The target is an SCP2 domain-containing protein from Paracoccaceae, possibly just one domain of it: MSAILEHAVARLSQKIAKFDGVIKFSIIDEGEILLDQKGVRIEGGPSQATLTASADVFEKILLSELNAMTAYMSGKLQINGDMSVVMRLARALSA

The starting binder is an antibody Fv: VH: QVQLQQPGAELVKPGASVKLSCKASGYTFTDYWMHWVKQRPGRGLEWIGRIFPENGNTAYNEKFKSKATLQVDKPSSTAYMQLSSLTSEDSAVYYCARPRDSDYYGLAYWGQGTTLTVSS VL: QAVVTQESALTTSPGETVTLTCRSSTGAVGDGQLPNWVQEKPDHLFTGLIGGTSYRLPGVPARFSGSLIGDKAALTITGGQTEDEAIYFCALATWTDTVFGGGTKLTVL

Predicted starting complex, target first:
């Protein structure tokens, strides 16, 4: 089990306990994290949207050192799936 | 030096299709979105869409979804925009533009534009 | 989709300071609407000026600065020069699209 994945789950869980939707975070060269109504956990599988980036990029976003929309618009963050779900997540994380 | 090279002009007939090119140099083509923008006199600028060359992902202005198709050719570092079913409303200057490579978004680099004339 | 509104025209003189603004119909600039500023000079010469709120893009003279004023983005030219006569566009980017303002024609007399 990747220590990077365990750290990411812990950090993300502090920002959001659960979510009305299914979001997958694909951390390049590390693995996948799932966020849904059950919370945040190391798990693959189907999702409504998948956010893909390096561990460094995700960490900077979670630390508010990099704006997520800026990361997406610069290409450092890739998004596949339902953008409306991603926009709901972005609002939930900024609250 | 980042450069985006576009042909200066295209003359086409109504009802035809055209494929406009934007050849990139001076950077890693696959690492950045390529944007396309339309300019008509008195109408300002209209964002058409963007394509990410590495994976082919696109986003389009809804107004242009049935008009424009964005493509890339990775080996030649060239982005393409196909415009279909041309009318006089498609006569405009079309630009490709690339964002800055920093933590701050902005369309820093622009091609010189291709003037498209749709005329019978 | 947002409507992005800019002054249609402004006049200034060499050495003076002028501020151009950029407003969104859907809410404050900066809350999910990333601004950037672009200059158009004659013969369709486009140059990026400001990325995001205030980041001056490479090669842009220091007299150009960006900011937020209330709920608008602003471009300030401090000590304007005759070569600054141009059309200035604001663009607002969201997760799904980008919308340009109508552009401000700046005249330097």
């Amino acid at each position: 089990m990747s220590a990077i994945l365990e750290h990411a789950v812990a950090r993300l869980s502090q920002k959001i306990a659960k979510f009305d939707g299914v979001i997958k975070f694909s951390i390049i060269d590390e693995g996948e994290i799932l966020l849904d109504q059950k919370g945040v956990r190391i798990e693959g599988g189907p999702s409504q949207a998948t956010l893909t980036a390096s561990a460094d990029v995700f960490e900077k976003i979670l630390l508010s050192e990099l704006n997520a929309m800026t990361a997406y618009m610069s290409g450092k963050l890739q998004i596949n799936g339902d953008m409306s779900v991603v926009m709901r997540l972005a609002r939930a994380l900024s609250a | 030096q980042v450069q985006l090279q576009q042909p200066g002009a295209e003359l086409v007939k109504p009802g035809a299709s055209v494929k406009l090119s934007c050849k990139a140099s001076g950077y890693t083509f696959t690492d950045y979105w390529m944007h396309w923008v339309k300019q008509r006199p008195g109408r300002g600028l209209e964002w058409i869409g963007r394509i990410f060359p590495e994976n082919g992902n696109t986003a389009y202005n809804e107004k242009f979804k049935s008009k424009a198709t964005l493509q890339v050719d990775k080996p030649s570092s060239t982005a393409y925009m196909q415009l279909s079913s041309l009318t006089s409303e498609d006569s405009a200057v079309y630009y490709c533009a690339r964002p800055r490579d920093s933590d701050y978004y902005g369309l820093a680099y622009w091609g010189q534009g291709t003037t498209l004339t749709v005329s019978s | 989709q947002a409507v992005v509104t800019q002054e249609s025209a402004l006049t200034t003189s060499p050495g003076e300071t002028v501020t151009l603004t950029c407003r969104s119909s859907t809410g404050a600039v900066g809350d999910g609407q990333l601004p950037n500023w672009v200059q158009e000079k004659p013969d369709h010469l486009f140059t990026g000026l400001i990325g995001g709120t205030s980041y001056r893009l490479p090669g842009v003279p220091a007299r150009f600065s960006g900011s937020l004023i209330g709920d608008k983005a602003a471009l300030t030219i401090t000590g304007g020069q005759t070569e600054d006569e141009a059309i200035y566009f604001c663009a607002l980017a969201t997760w799904t699209d980008t919308v340009f303002g109508g552009g401000t024609k700046l005249t330097v007399l």

The site is a largely hydrophobic patch formed by helical residues, including M69, Y72, M73, M83 and M87, beside a strand carrying Q78 and I79. Light W95 lies among the target's M69, Y72, I79, M83 and M87, while heavy W33, heavy R50 and heavy Y105 gather around its M73. Binder residues are always marked heavy or light, unmarked ones are the target's, and numbering is sequential along each chain. All structures and binding effects here are inferred by computation, not measured.

The predicted binding call for heavy S102D/light W95L/light T98M is a loss against the start. The leucine still meets M69, Y72 and M87, and its backbone hydrogen-bonds to Y72, but it gives up packing against A68, I79, M83 and A90. The other two positions only graze the target, so I suspect the missing indole.

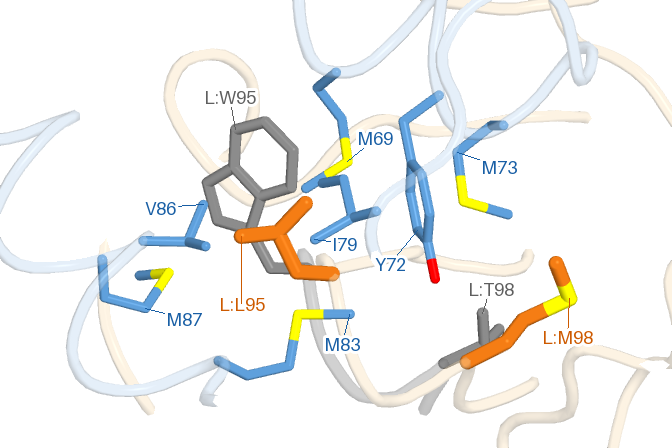
Light W95L/light T98M near M69, Y72, M73 and M87, with old side chains gray, new ones orange and target residues blue. Here and below, any dashes link polar atoms that lie close in one sampled model; a bond that most other predictions lack is treated as absent in the text.

I'd call heavy F52W/light G32A a predicted loser for binding. The tryptophan covers G75 and Q78 as the phenylalanine does, and light 32 still just brushes M69. Heavy N55 loses its hydrogen bond to Q78, while heavy R50 gains one to Y72 and light L34 reaches M73. That mixed exchange singles out neither edit.

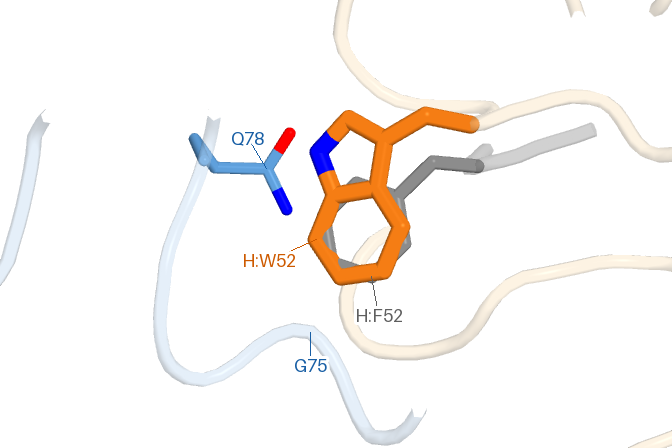
Heavy F52W beside G75 and Q78.

Heavy Y105A/light T94I is computed to fall far below the running best. The mutant cannot be placed reliably on the target, so its contacts are unknown. Alanine removes a ring that rests on M73, a plausible cost since aromatics pair well with methionine, but the bulkier light 94, near M69 and M73, may contribute.

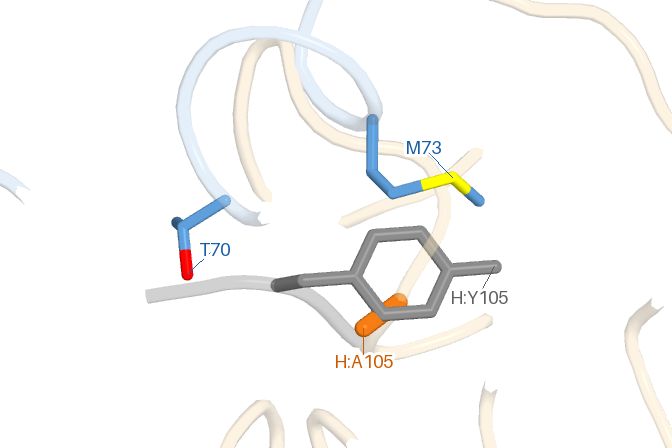
Heavy Y105A laid onto the earlier design's pose, with T70 and M73.

For heavy D103N/light L34Q, the predicted call is a large loss. No dependable complex emerges. In the running best, heavy D103 lies against L66 and forms a salt bridge with K76, and light L34 covers M69 and T70. One edit removes a charge and the other makes a greasy contact polar, and either could hurt.

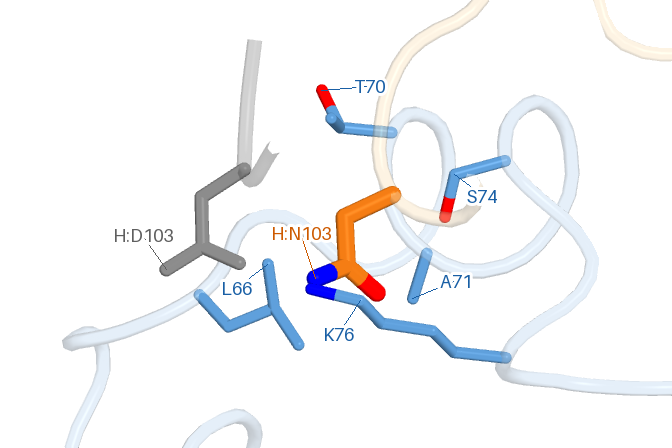
Heavy D103N laid onto the earlier design's pose, with L66, S74 and K76.

I'd expect light W95F to be a big loser for binding. Phenylalanine keeps M69, Y72, I79, M83 and M87 but falls short of A68 and A90, and a new contact between heavy P99 and S74 does not compensate. Since this edit stands alone, I infer that the patch needs the full breadth of an indole.

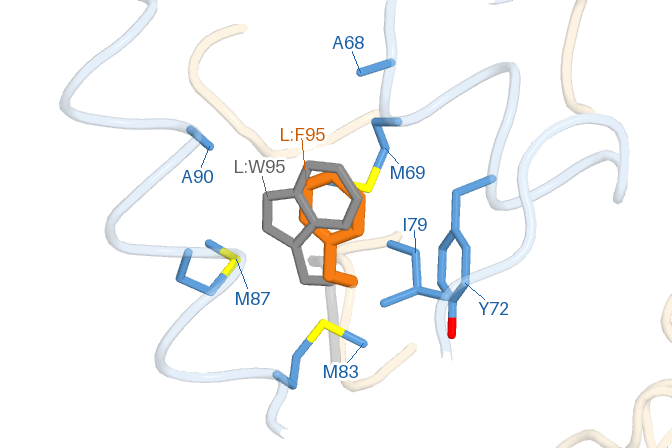
Light W95F among A68, M69, Y72, I79, M83, M87 and A90.

Modelling places heavy Y104G/light L34F far below the running best. Light 34 keeps M69 but loses T70, and heavy 104 shifts its faint contact from T70 to M73 and S74. Heavy Y105 gains contacts with M69 and T70, but heavy D103 lets go of L66 and K76, and light W95 of A90. This looks like a rearranged heavy CDR3, though I cannot separate the edits.

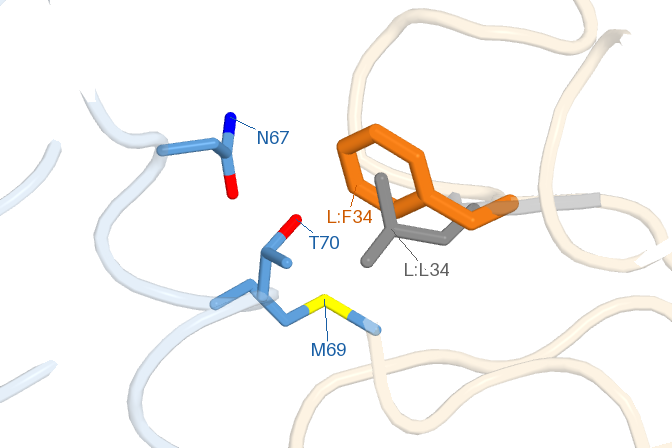
Light L34F beside N67, M69 and T70.

The predicted binding call for heavy G56D/P99V/S102G is a gain, and this mutant becomes the running best. The contacts do not explain it: heavy 56 has no stable partner, heavy 99 skims M73 and now S74, and heavy 102 still skims S74 and K76. Removing a proline and adding a glycine may let the loop settle better.

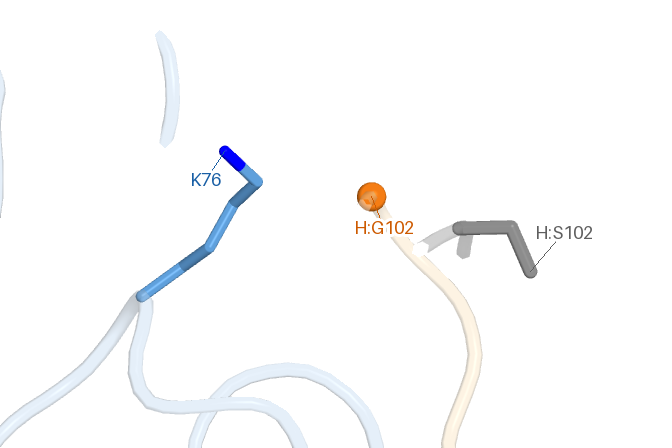
Heavy S102G near K76.

I'd call heavy F52W, now alone, neutral for predicted binding, and it is not kept. Either ring covers G75 and Q78, and heavy N55 again loses its bond to Q78. This hints that light G32A was the liability in the earlier pair, although the background has changed.

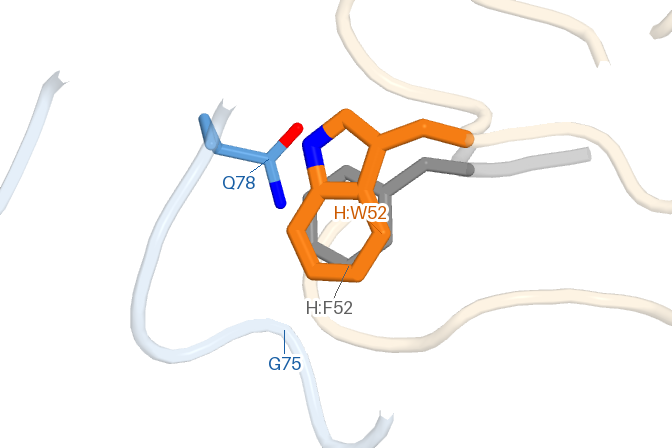
Heavy F52W with G75 and Q78.

Prediction puts heavy F52L/heavy Y104L/light W95F far below the running best. There is no trustworthy pose to read. Light W95F is already costly by itself, which leaves open the price of removing the heavy 52 ring from G75 and Q78, or of changing the lightly engaged heavy 104.

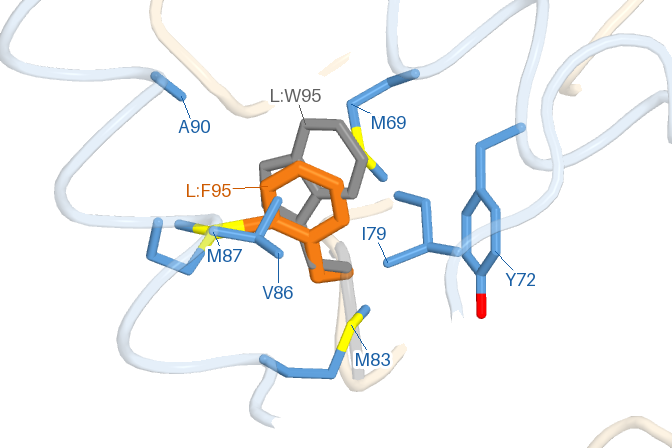
Light W95F with M69, Y72, I79, M83, V86, M87 and A90.

The computed call for heavy W33A/heavy H35R/light L34I is a large loss. Heavy 33 trades packing against Y72 and M73, plus a hydrogen bond to the Y72 backbone, for a contact with S74. Light 34 keeps M69 but loses T70 and M73, and heavy R35 brings a charge near M73. Heavy R50 picks up a bond to the Y72 backbone and heavy D101 pairs with K76, but these apparently cannot replace the hydrophobic cover.

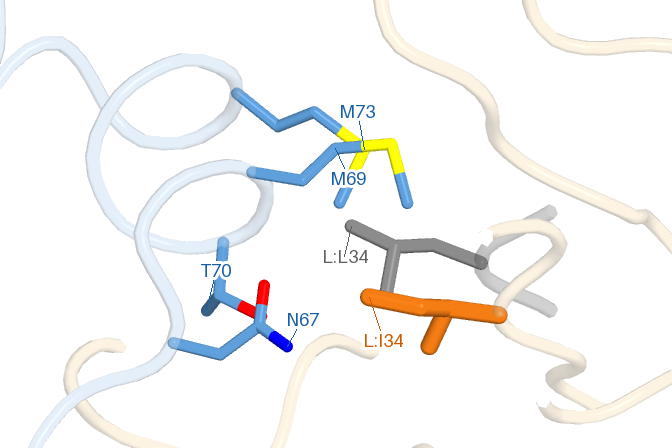
Light L34I beside N67, M69, T70 and M73.

I'd call heavy N57E/light W95I a big predicted loser. Its position on the target is uncertain. Isoleucine probably cannot span the tryptophan's patch, and glutamate replaces an amide that, in the running best, hydrogen-bonds to Q78 and N80.

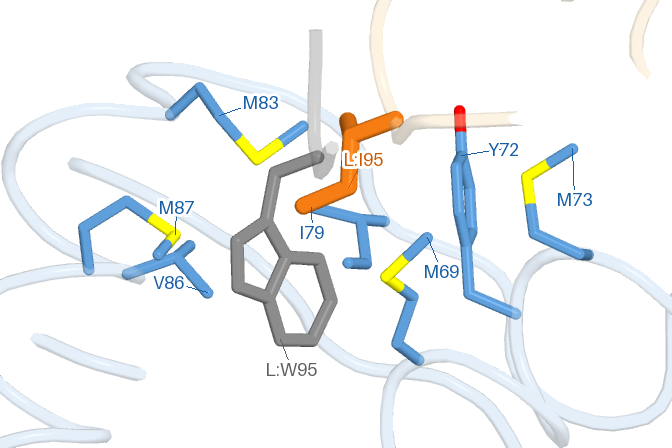
Light W95I among M69, Y72, I79, M83 and M87.

Heavy N57D/Y105W is computed to rank above the running best, and both edits carry forward. Heavy 57 exchanges its bonds with Q78 and N80 for one with Y72, whose hydroxyl is a natural partner for a carboxylate. Heavy 105 offers M73 a wider aromatic face. Light A93 also meets M73 and the light D31 backbone bonds to N67, while heavy N55 releases Q78 and heavy D103 leaves L66. Either edit, or both, could supply the gain.

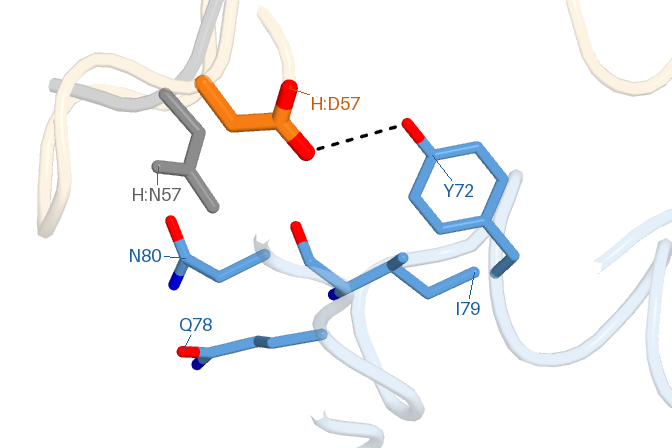
Heavy N57D with Y72, Q78, I79 and N80.

For heavy F52I/light T98A, the modelled call is a large loss. No convincing complex forms in the prediction. Light T98 only grazes M73 in the running best, so my suspicion falls on replacing the flat ring over G75 and Q78 with a branched side chain.

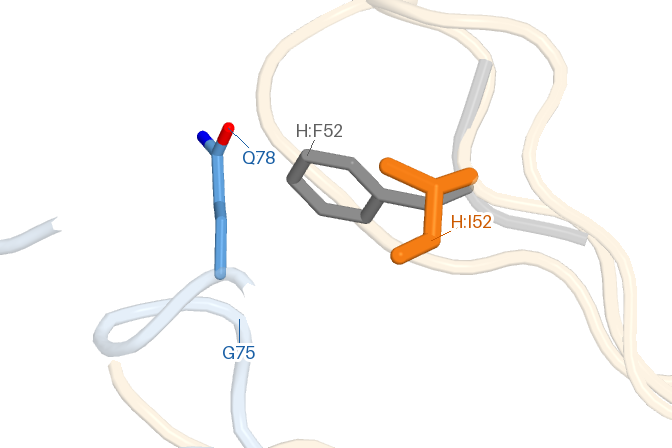
Heavy F52I laid onto the earlier design's pose, with G75 and Q78.

I'd call heavy R100V a predicted winner for binding, and it becomes the running best. Neither side chain holds a lasting contact with the target. Heavy N55 regains Q78 and heavy D103 regains L66, while light A93 slips off M73. The benefit is presumably indirect, through loop shape or reduced positive charge.

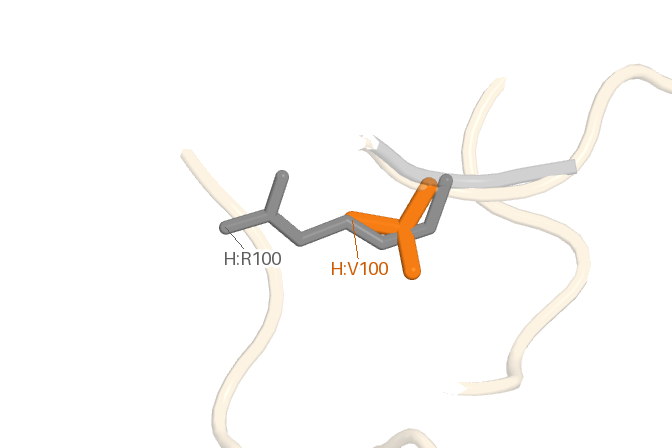
Heavy R100V, with no target residue close enough to draw.

Modelling places heavy G102W below the running best. For all its size, tryptophan only brushes S74 and K76, just as glycine does. Heavy D101 gains a salt bridge with K76 and light A93 returns to M73, but light D31 loses its bond to N67. Bulk here may constrain the loop while burying little.

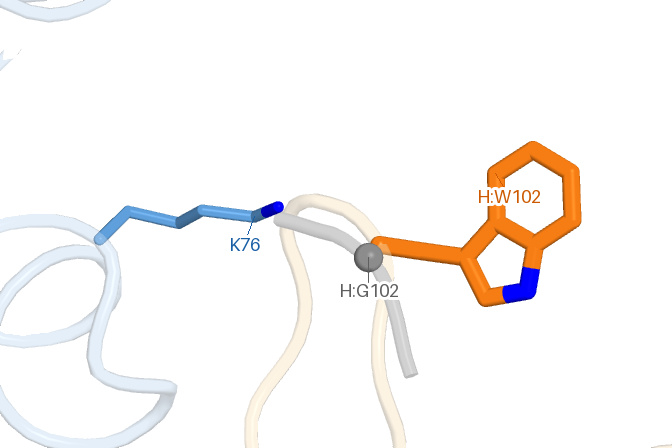
Heavy G102W near K76.

The predicted binding call for heavy V99D/heavy G102V/light T94A is a large loss. All three positions have only marginal contacts before and after. Heavy D103 switches its salt bridge from K60, its partner in the running best, to K76, and light T96 gains M83, but the bonds to Q78 and N67 disappear. A carboxylate beside M73 or a stiffer loop could be responsible.

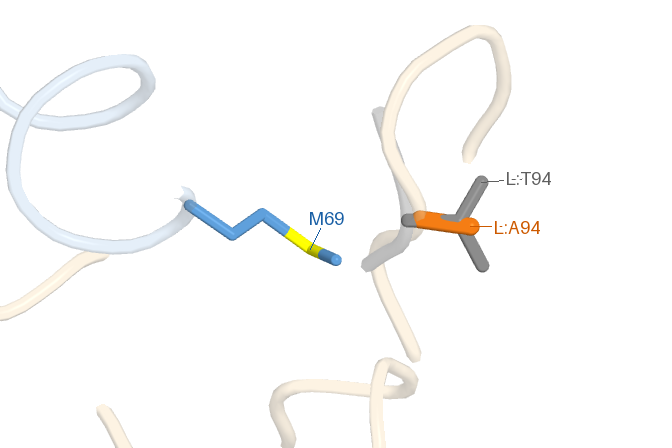
Light T94A near M69.

I'd expect heavy G102K/light W95V to be a big loser for binding. The mutant has no reliable placement. Valine is probably too small for the patch around Y72 and M87, and lysine brings both bulk and a like charge toward K76.

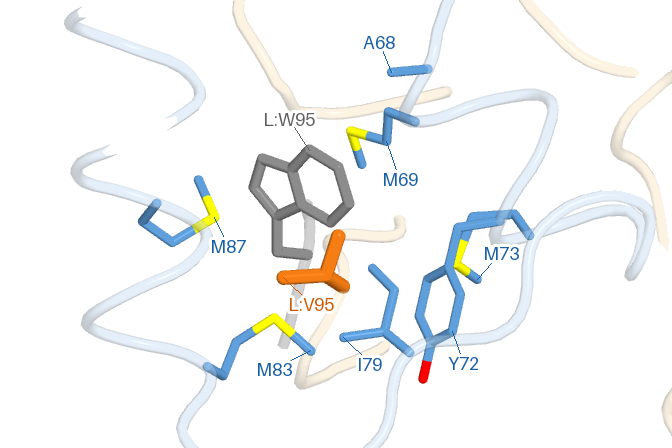
Light W95V among A68, M69, Y72, I79, M83 and M87.

The overall best carries heavy G56D/N57D/P99V/R100V/S102G/Y105W with an unchanged light chain. It is predicted to bind far better than the start, and its interface is modelled with confidence.

Its sequence is: VH: QVQLQQPGAELVKPGASVKLSCKASGYTFTDYWMHWVKQRPGRGLEWIGRIFPENDDTAYNEKFKSKATLQVDKPSSTAYMQLSSLTSEDSAVYYCARVVDGDYWGLAYWGQGTTLTVSS VL: QAVVTQESALTTSPGETVTLTCRSSTGAVGDGQLPNWVQEKPDHLFTGLIGGTSYRLPGVPARFSGSLIGDKAALTITGGQTEDEAIYFCALATWTDTVFGGGTKLTVL

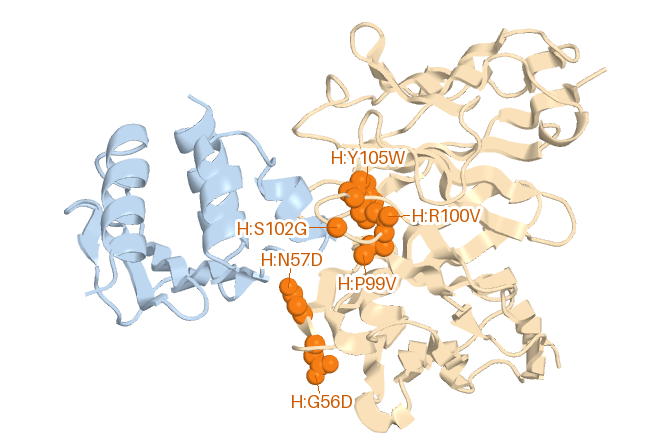
The final complex, with the target pale blue, the binder pale orange and side chains that differ from the start as orange spheres.

The predictions favor broad aromatic cover for this methionine-rich surface. The clearest case is tryptophan at light 95, spanning A68, M69, Y72, I79, M83, V86, M87 and A90: every mutant with a smaller residue there fares worse. On the weaker evidence of combined edits, they favor tryptophans at heavy 33 and heavy 105 around M73, leucine at light 34 over M69 and T70, and a ring at heavy 52 over G75 and Q78, where phenylalanine is enough.

Around that core, the favored design pairs heavy D57 with Y72, heavy N55 with Q78, heavy D103 with K60 and the light D31 backbone with N67. Heavy CDR3 residues matter even with little or no contact, and the predictions prefer valine to arginine at heavy 100 and glycine to tryptophan at heavy 102. They argue against shrinking the core aromatics, adding bulk at heavy 102 and, more tentatively, introducing polar or charged side chains next to M69 and M73.